# Nanobody variants against Bacillus subtilis YdeB

The target is the putative transcription factor YdeB from Bacillus subtilis: MFQIGDNIVYPMHGAGIIEAIEEKEFLEEKQQYYVIRMSISNMTVMIPTSKILSSNIRPVTDILALKHIMHIFQHGESDRLLPWKQRYKINTDKIKTGEIQEGAEVVRDLMRMKKEKALNASEKKMLDNAYEFLISELEVIKGITEKQIKSFG

The starting nanobody, numbered sequentially like the target, is: QVQLVESGGALVQPGGSLRLSCAASGFTVHGNSMRWYRQAPGKEREWVATIYRLPLFVAYEDSVKGRFTISRDDARNTVYLQMNSLKPEDTAVYYCAKRSFGGNFFDSTISWGQGTQVTVSS

Structure prediction before any mutation:
């Protein structure tokens, strides 16, 4: 159960904040909604509280977990020999999880390939979007420093 | 309606400097990532620099690192690109850009300005 002011991640939509919890009546049935302001799109999203578990919405990563994510980003190995369509599928599946670790791996791998002059147009777009989404979550981690955010660039 | 208007492009000598401006309307540059791209004749449009929502966090294409600086003025709703130590290979039309997301990761578009011509020539 989230509270007003909580920072969350909505898979595929990025980081957001719970601005309100509102009750609405539809067909004689009262239902509560989270009112979420999404940072990437600047859109407000309303999600029924009854659907919160199926949405895979999660809290933003905390500062204690971030050290592990930074290690994965800096030291993890990339899969270098796959055809581009297979890489794109794998990266798409990682992005769909909404997990910060998976997103960080996509960014890491695509950045390494960019340095090797290996990205096509679809992969360049994916990298740009994945980096934007990663930064959007990092920005709202309580206690994060600018140095820690920059370690992902 | 999102609009981006670039200005400041000029003819300059090698080693010279220019500052490009991008005036934004229909949204605020505060709260958005803003980007500069460039396109040389006969080449693809290429990324140059990004300023993220955190104002101290910026990224640059390798060939411009140390020479170009991206910045913004939230009060004027304007993004800048300071270009120093200009080289003939910096000759291009420079575009300001904003990425917008329509709802999810794969639903993104780029809004472009009209561009401003920078020519580096003796």
């Amino acid at each position: 159960m989230f509270q007003i002011g909580d920072n969350i991640v909505y898979p595929m939509h990025g980081a957001g904040i719970i601005e309100a919890i509102e009750e609405k009546e539809f067909l004689e049935e009262k239902q509560q909604y989270y009112v979420i302001r999404m940072s990437i799109s600047n859109m407000t999203v309303m999600i029924p509280t009854s659907k919160i578990l199926s949405s895979n919405i999660r809290p933003v990563t905390d500062i204690l977990a971030l050290k592990h994510i930074m290690h994965i980003f800096q030291h993890g190995e990339s899969d270098r020999l796959l055809p581009w369509k297979q890489r794109y599928k794998i990266n798409t599946d990682k992005i769909k999880t909404g997990e910060i670790q998976e997103g960080a791996e996509v960014v890491r791998d695509l950045m390494r390939m960019k340095k090797e002059k290996a990205l096509n147009a679809s992969e360049k777009k994916m990298l740009d979007n994945a980096y934007e989404f990663l930064i959007s979550e990092l920005e709202v981690i309580k206690g994060i420093t600018e140095k820690q955010i920059k370690s992902f660039g | 309606q999102v609009q981006l208007v670039e200005s400041g492009g000029a003819l300059v000598q090698p080693g010279g400097s220019l500052r490009l401006s991008c005036a934004a309307s229909g949204f605020t540059v505060h709260g958005n990532s803003m980007r500069w791209y460039r396109q040389a004749p006969g080449k693809e449009r290429e990324w140059v620099a990004t300023i993220y929502r955190l104002p101290l966090f910026v990224a640059y294409e390798d060939s411009v690192k140390g020479r170009f600086t991206i910045s913004r003025d939230d009060a004027r709703n304007t993004v800048y690109l300071q270009m120093n130590s200009l080289k003939p290979e910096d000759t291009a039309v420079y575009y300001c850009a904003k990425r917008s997301f329509g709802g999810n990761f794969f639903d993104s578009t780029i809004s472009w300005g009209q561009g401003t011509q920078v020519t580096v020539s003796s």

All structures and effects on binding described here are computed predictions, not laboratory measurements.

1. H30R+L56R is predicted to be tolerated without benefit, so the starting design remains the baseline. Binder position 30 in CDR1 has no lasting contact as either residue. In CDR2, L56 only grazes target E146 and K150, and R56 only grazes E146. Both new charges probably sit too far toward the edge of the interface to matter.

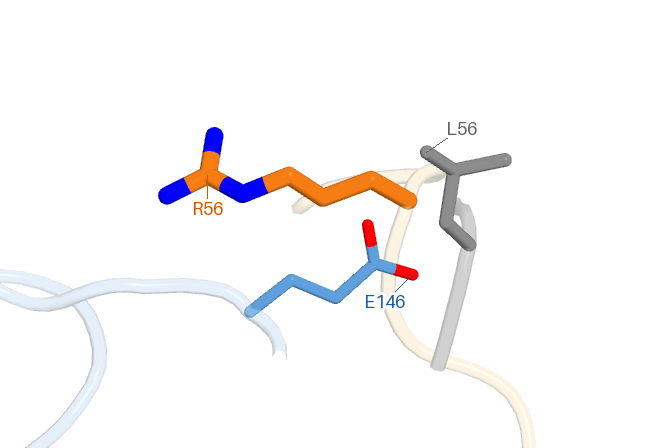
L56R near target E146, with the old side chain in gray, the new one in orange and target residues in blue. The close-ups each come from a single predicted structure, whose polar contacts are dashed; the description keeps to bonds found in a majority of the models.

2. With S33D+R35E+L54E+F105Y, the modelled interface deteriorates sharply, and the binder can no longer be placed reliably. In the baseline, binder S33 hydrogen-bonds to target E132, R35 forms salt bridges with target D128 and E132, and L54 rests against target E139. Acids at these positions would plausibly be repelled. Tyrosine also adds a hydroxyl where binder F105 meets a largely hydrophobic pocket that includes target M12, I95, M126 and F133. No single mutation can be assigned the blame.

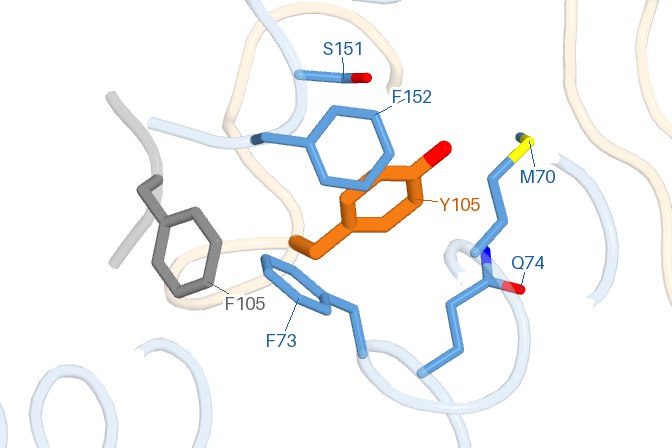
F105Y, with the old binder laid onto the new pose and target M70, F73, Q74, S151 and F152 drawn.

3. Y52I is predicted to be damaging. The binder's CDR2 tyrosine lies against target Y131, whereas isoleucine touches I135, a helical turn further along. Binder F101 also loses its contact with target E132. A flat aromatic ring appears to cover this helix face better than a shorter, branched side chain.

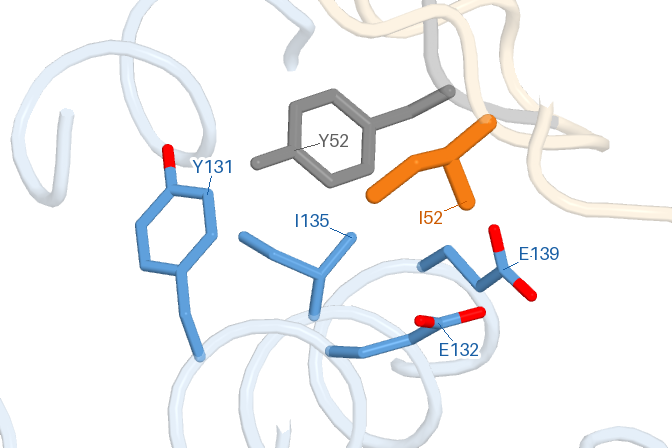
Y52I beside target Y131, E132, I135 and E139.

4. L54G+P55G+V58T+F106L makes the modelled interface deteriorate. Binder position 54 exchanges packing against target E139 for a backbone hydrogen bond, while G55 and T58 only brush the target. In CDR3, L106 keeps the contact with target M12 but loses T92. Reduced packing at binder positions 54 and 106 is a likely cause, although this variant does not separate the mutations.

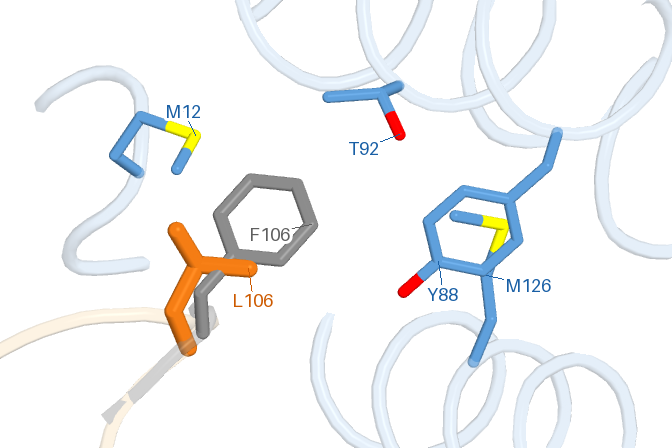
F106L with target M12, Y88, T92 and M126.

5. L56R+R99L+F106L+S108G is predicted to be severely damaging. No dependable binding arrangement emerges, so only the old contacts can guide us. Binder R99 pairs with target D128, F106 covers target M12 and T92, and both R99 and S108 hydrogen-bond to target N129. Altering these CDR3 residues together may deprive the loop of its support.

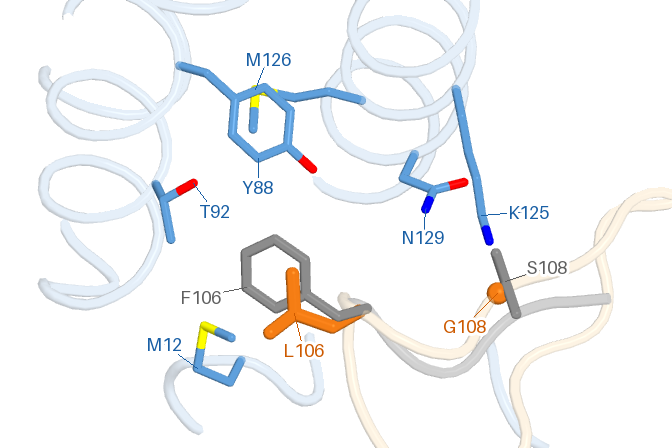
F106L+S108G with target M12, Y88, T92, K125, M126 and N129.

6. Under G31D+L56G+F106L+S108G, the modelled interface deteriorates greatly, again leaving the binder's placement uncertain. Binder G31 and L56 make only glancing contacts in the baseline. F106L and S108G are shared with variant 5, and R99 is intact here, so suspicion falls on that shared pair without being proof.

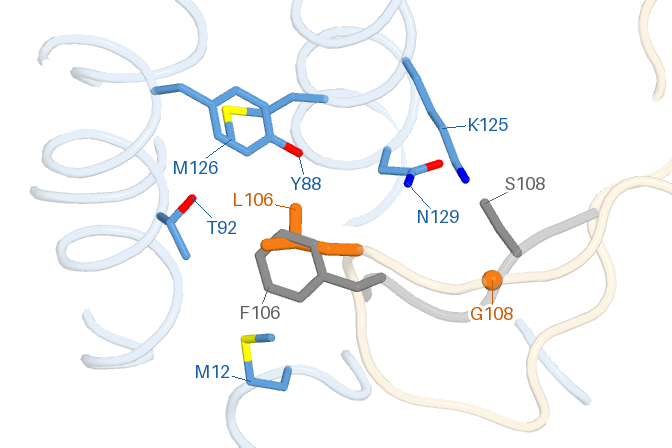
F106L+S108G and the target surface around M12, T92, K125 and N129.

7. P55G+L56R+V58T+R99S improves the modelled interface and becomes the baseline. Binder R56 now hydrogen-bonds to the backbone of target E139, while G55 and T58 make no persistent contact. S99 gives up the arginine's salt bridge to target D128 and its hydrogen bond to N129. Glycine may let CDR2 settle differently, or arginine may fit poorly at 99 despite its bonds. The gain belongs to the group as a whole.

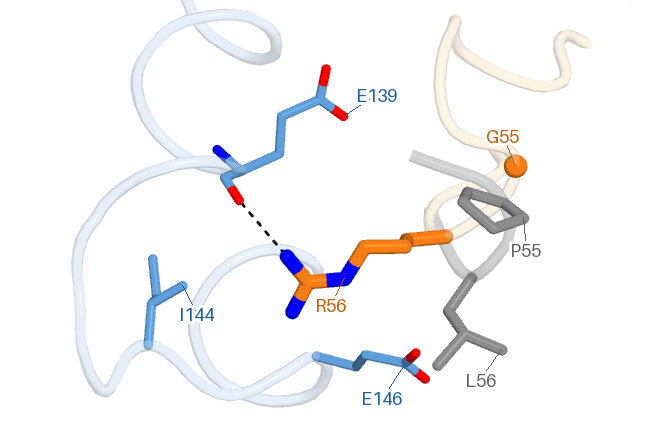
L56R+P55G near target E139, I144 and E146, with the old binder laid onto the new pose.

8. Y52F+R56L is predicted to be slightly advantageous, and both mutations are carried forward. Binder F52 covers target Y131, E132 and I135 just as the baseline tyrosine does, suggesting that the hydroxyl is dispensable. L56 loses the bond to the backbone of target E139, while binder R35 and A59 gain packing against target D128 and Y131, respectively. Either mutation could account for the small gain.

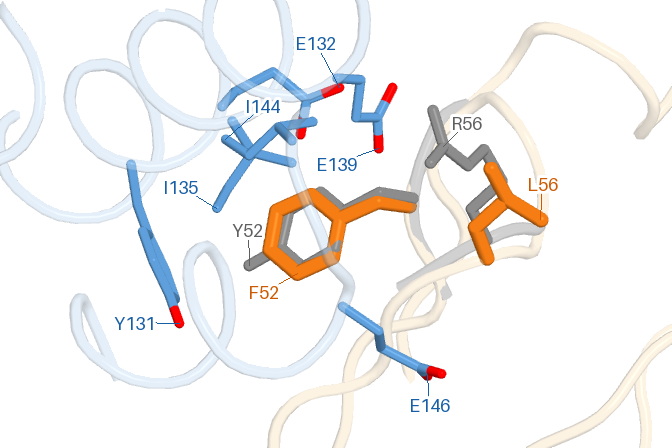
Y52F+R56L with target Y131, E132, I135, E139, I144 and E146.

9. S108G alone causes a large deterioration of the modelled interface. Glycine keeps the backbone hydrogen bond to target K125 but cannot replace the serine's side-chain bond to target N129. Binder F101, N104 and F106 also lose contacts with target S41, M12 and T92, respectively. The serine seems to hold CDR3 in position, and a flexible glycine may loosen it, which would fit variants 5 and 6 too.

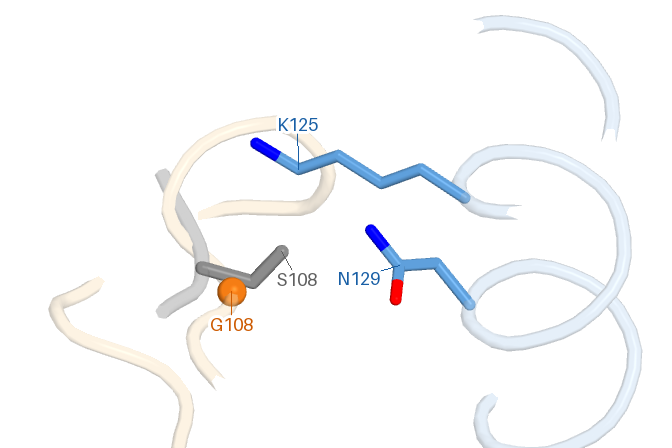
S108G beside target K125 and N129.

10. H30R+F52Y+S99R+I110L is predicted to be damaging. Binder positions 30 and 110 stay out of steady contact, and Y52 has the same partners as F52. R99 gains salt bridges to target D128 and E132 and a hydrogen bond to N129, but binder R35, A59 and N104 lose packing. Added charge pairs thus do not guarantee a better prediction, though the arginine's own effect is not isolated here.

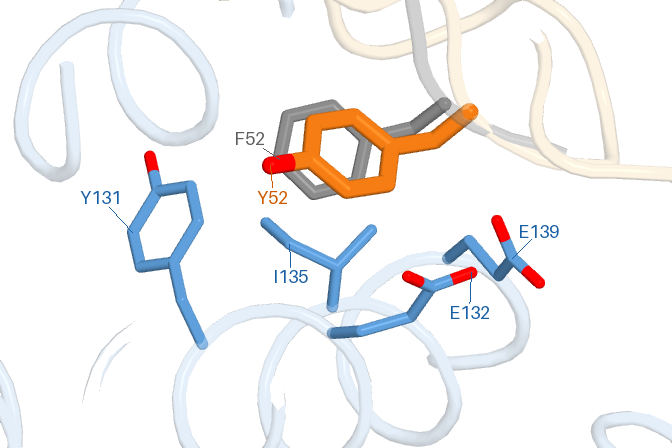
F52Y against target Y131, E132, I135 and E139.

11. With N32T+S33Y+R53H+F57Y, the modelled interface deteriorates severely. Binder T32 stays clear of the target, but the others form new hydrogen bonds: Y33 to the backbone of target E132 and S136, H53 to target E139, and Y57 to target Y131, E139 and G153. Meanwhile, binder R35 loses its salt bridges to target D128 and E132. The bulky Y33 may disturb that pairing, a loss the new bonds apparently cannot offset.

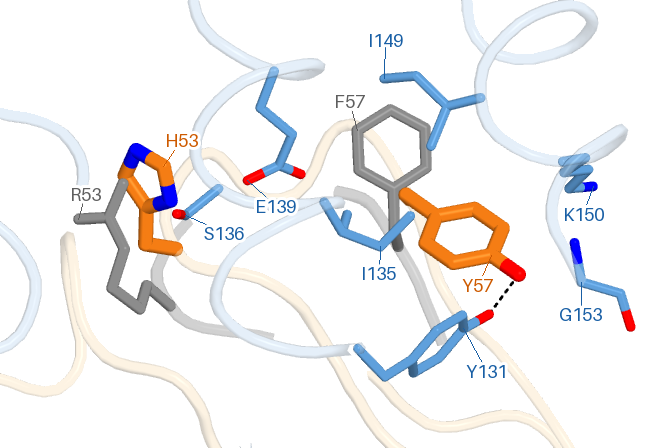
F57Y+R53H among target Y131, I135, S136, E139, I149, K150 and G153.

12. T58V leaves the modelled interface essentially unchanged, and the baseline keeps T58. Neither side chain engages the target consistently, and the two are similar in size and branching. This suggests that V58T contributes little to the gain in variant 7.

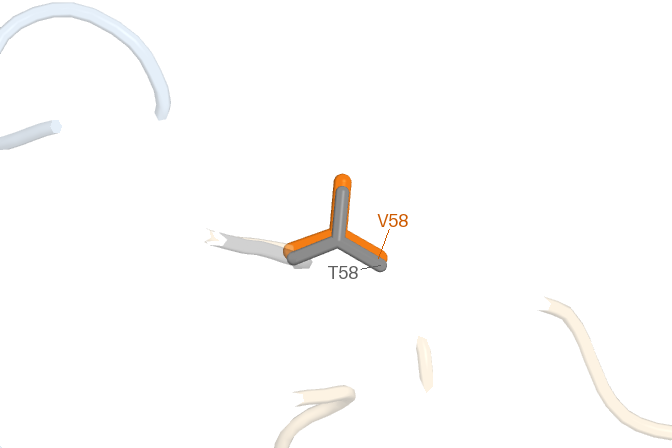
T58V, with no target residue close enough to be drawn.

13. F52Y+L56R+S100D+F106L is predicted to be highly damaging. Binder Y52 retains the ring contacts, R56 regains the backbone of target E139, and D100 finds no stable partner. L106 gains a backbone bond to target K125 but loses T92, and binder R35 loses its salt bridge to target D128. Those losses may explain the result, as may an extra negative charge brought to an acidic site.

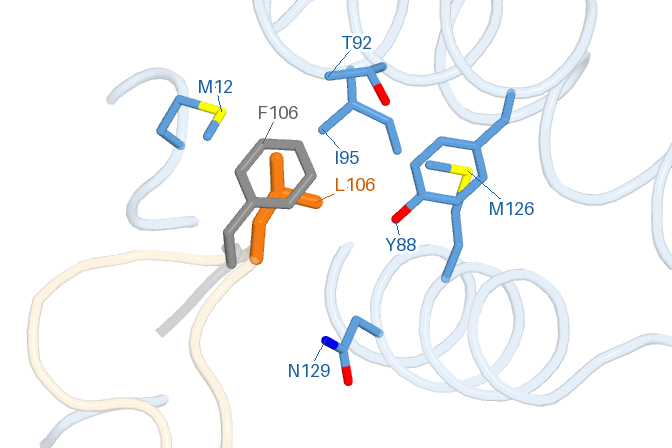
F106L with target M12, Y88, T92, I95, M126 and N129.

14. S99L improves the modelled interface slightly and joins the baseline. Where serine has no regular contact, leucine reaches target E132. Glutamate has a nonpolar stem beneath its charged tip, so a hydrophobic neighbour can suit it. This added packing seems to just outweigh the loss of binder N104's contact with target M12 and binder S108's backbone bond to target K125.

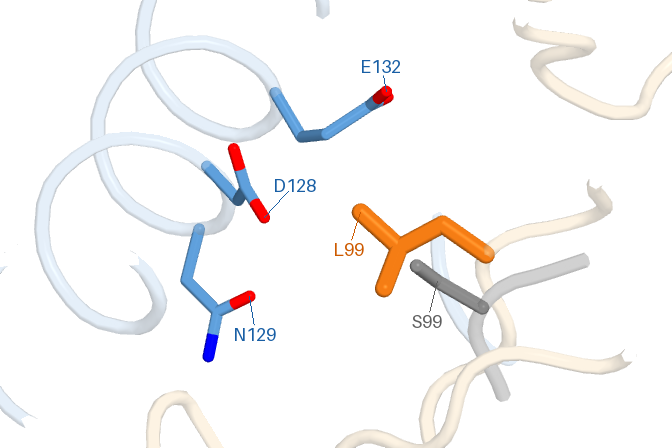
S99L beside target D128, N129 and E132.

15. L99R is predicted to be damaging. Arginine trades the packing against target E132 for contact and a salt bridge with D128, plus a hydrogen bond to N129. Binder F106 also loses its backbone bond to target K125. Since binder R35 already pairs with D128, a second arginine may cost more in crowding and lost hydration than it returns. That reading agrees with variants 7 and 10.

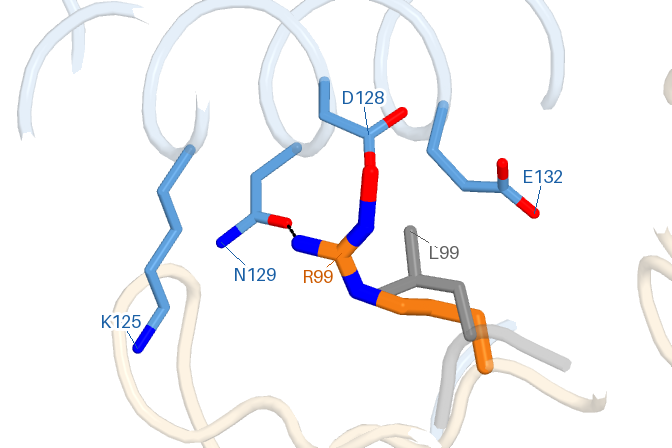
L99R beside target K125, D128, N129 and E132.

16. F57M+S108Y makes the modelled interface deteriorate. Binder F57 lies across target I135, E139 and I149, whereas methionine touches I135 and K150. Y108 leans against target N129 but lacks the serine's hydrogen bond, probably because its hydroxyl sits much further from the backbone. Either mutation, or both, could be responsible.

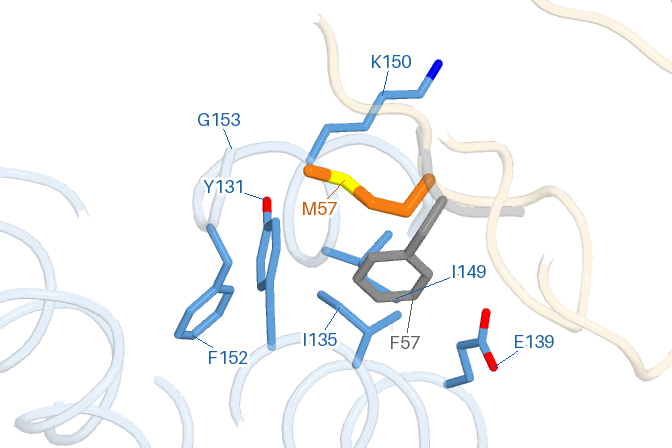
F57M with target Y131, I135, E139, I149, K150, F152 and G153.

17. L99R+F106L is predicted to be severely damaging. Binder R99 again bonds to target D128 and N129, while L106 keeps target M12 but loses T92 and the backbone bond to K125. Variant 15 makes L99R alone on the same baseline with a milder decline, so the further damage points to F106L. Leucine presumably cannot span target M12 and T92 as the ring does.

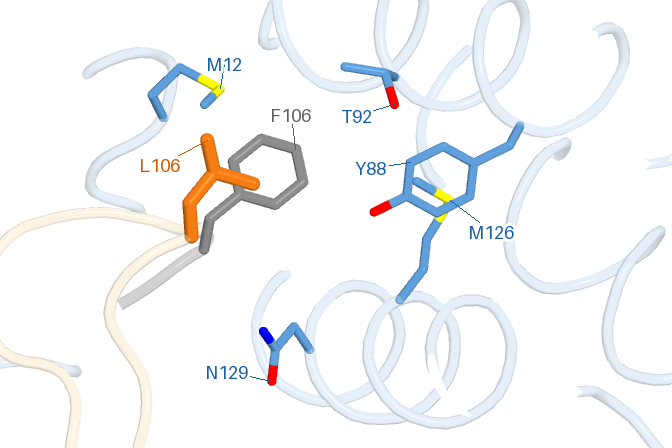
F106L amid target M12, Y88, T92, M126 and N129.

The best design overall is variant 14, which carries Y52F+P55G+V58T+R99L relative to the start. Its interface is modelled with confidence and is predicted to be far better than the starting one.

Its sequence is: QVQLVESGGALVQPGGSLRLSCAASGFTVHGNSMRWYRQAPGKEREWVATIFRLGLFTAYEDSVKGRFTISRDDARNTVYLQMNSLKPEDTAVYYCAKLSFGGNFFDSTISWGQGTQVTVSS

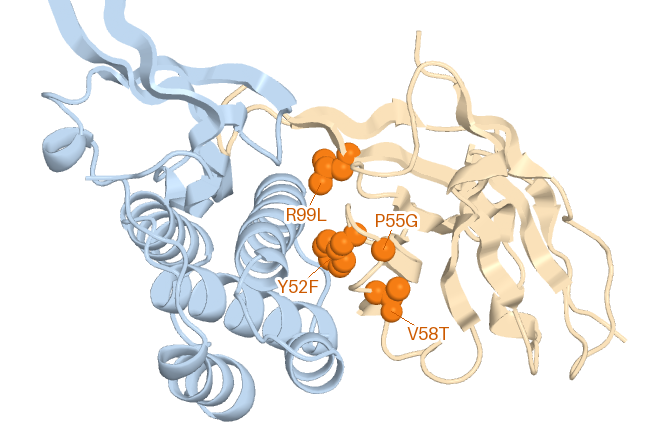
The whole final complex, with the target in pale blue, the binder in pale orange and side chains that differ from the start as orange spheres.

Against YdeB, the predictions favor an aromatic CDR3 held by well-placed hydrogen bonds. Binder F105 sits among target M12, I95, M126, A130 and F133, while F101 covers target I40, S41 and the helix around E132. Neither is mutated alone, so their importance is inferred from contacts. The evidence is more direct for phenylalanine at binder position 106, spanning target M12 and T92, and serine at 108, bonded to target N129.

Along the acidic target helix from D128 to E139, the predictions favor a mix of charge pairing and nonpolar cover. Binder R35 pairs with target D128 and E132, with the small S33 bonding to E132 nearby, and binder R53 pairs with target E139. Binder position 52 prefers an aromatic ring, position 99 does best with leucine, and L54 and F57 add packing around target E139. Binder positions 30, 56 and 58 appear permissive.

The predictions argue against glycine at binder position 108, leucine at 106, isoleucine at 52 and arginine at 99. Combined mutations also caution against acids facing the acidic helix and against bulk at 33. A new salt bridge or hydrogen bond is best judged together with the contacts it displaces.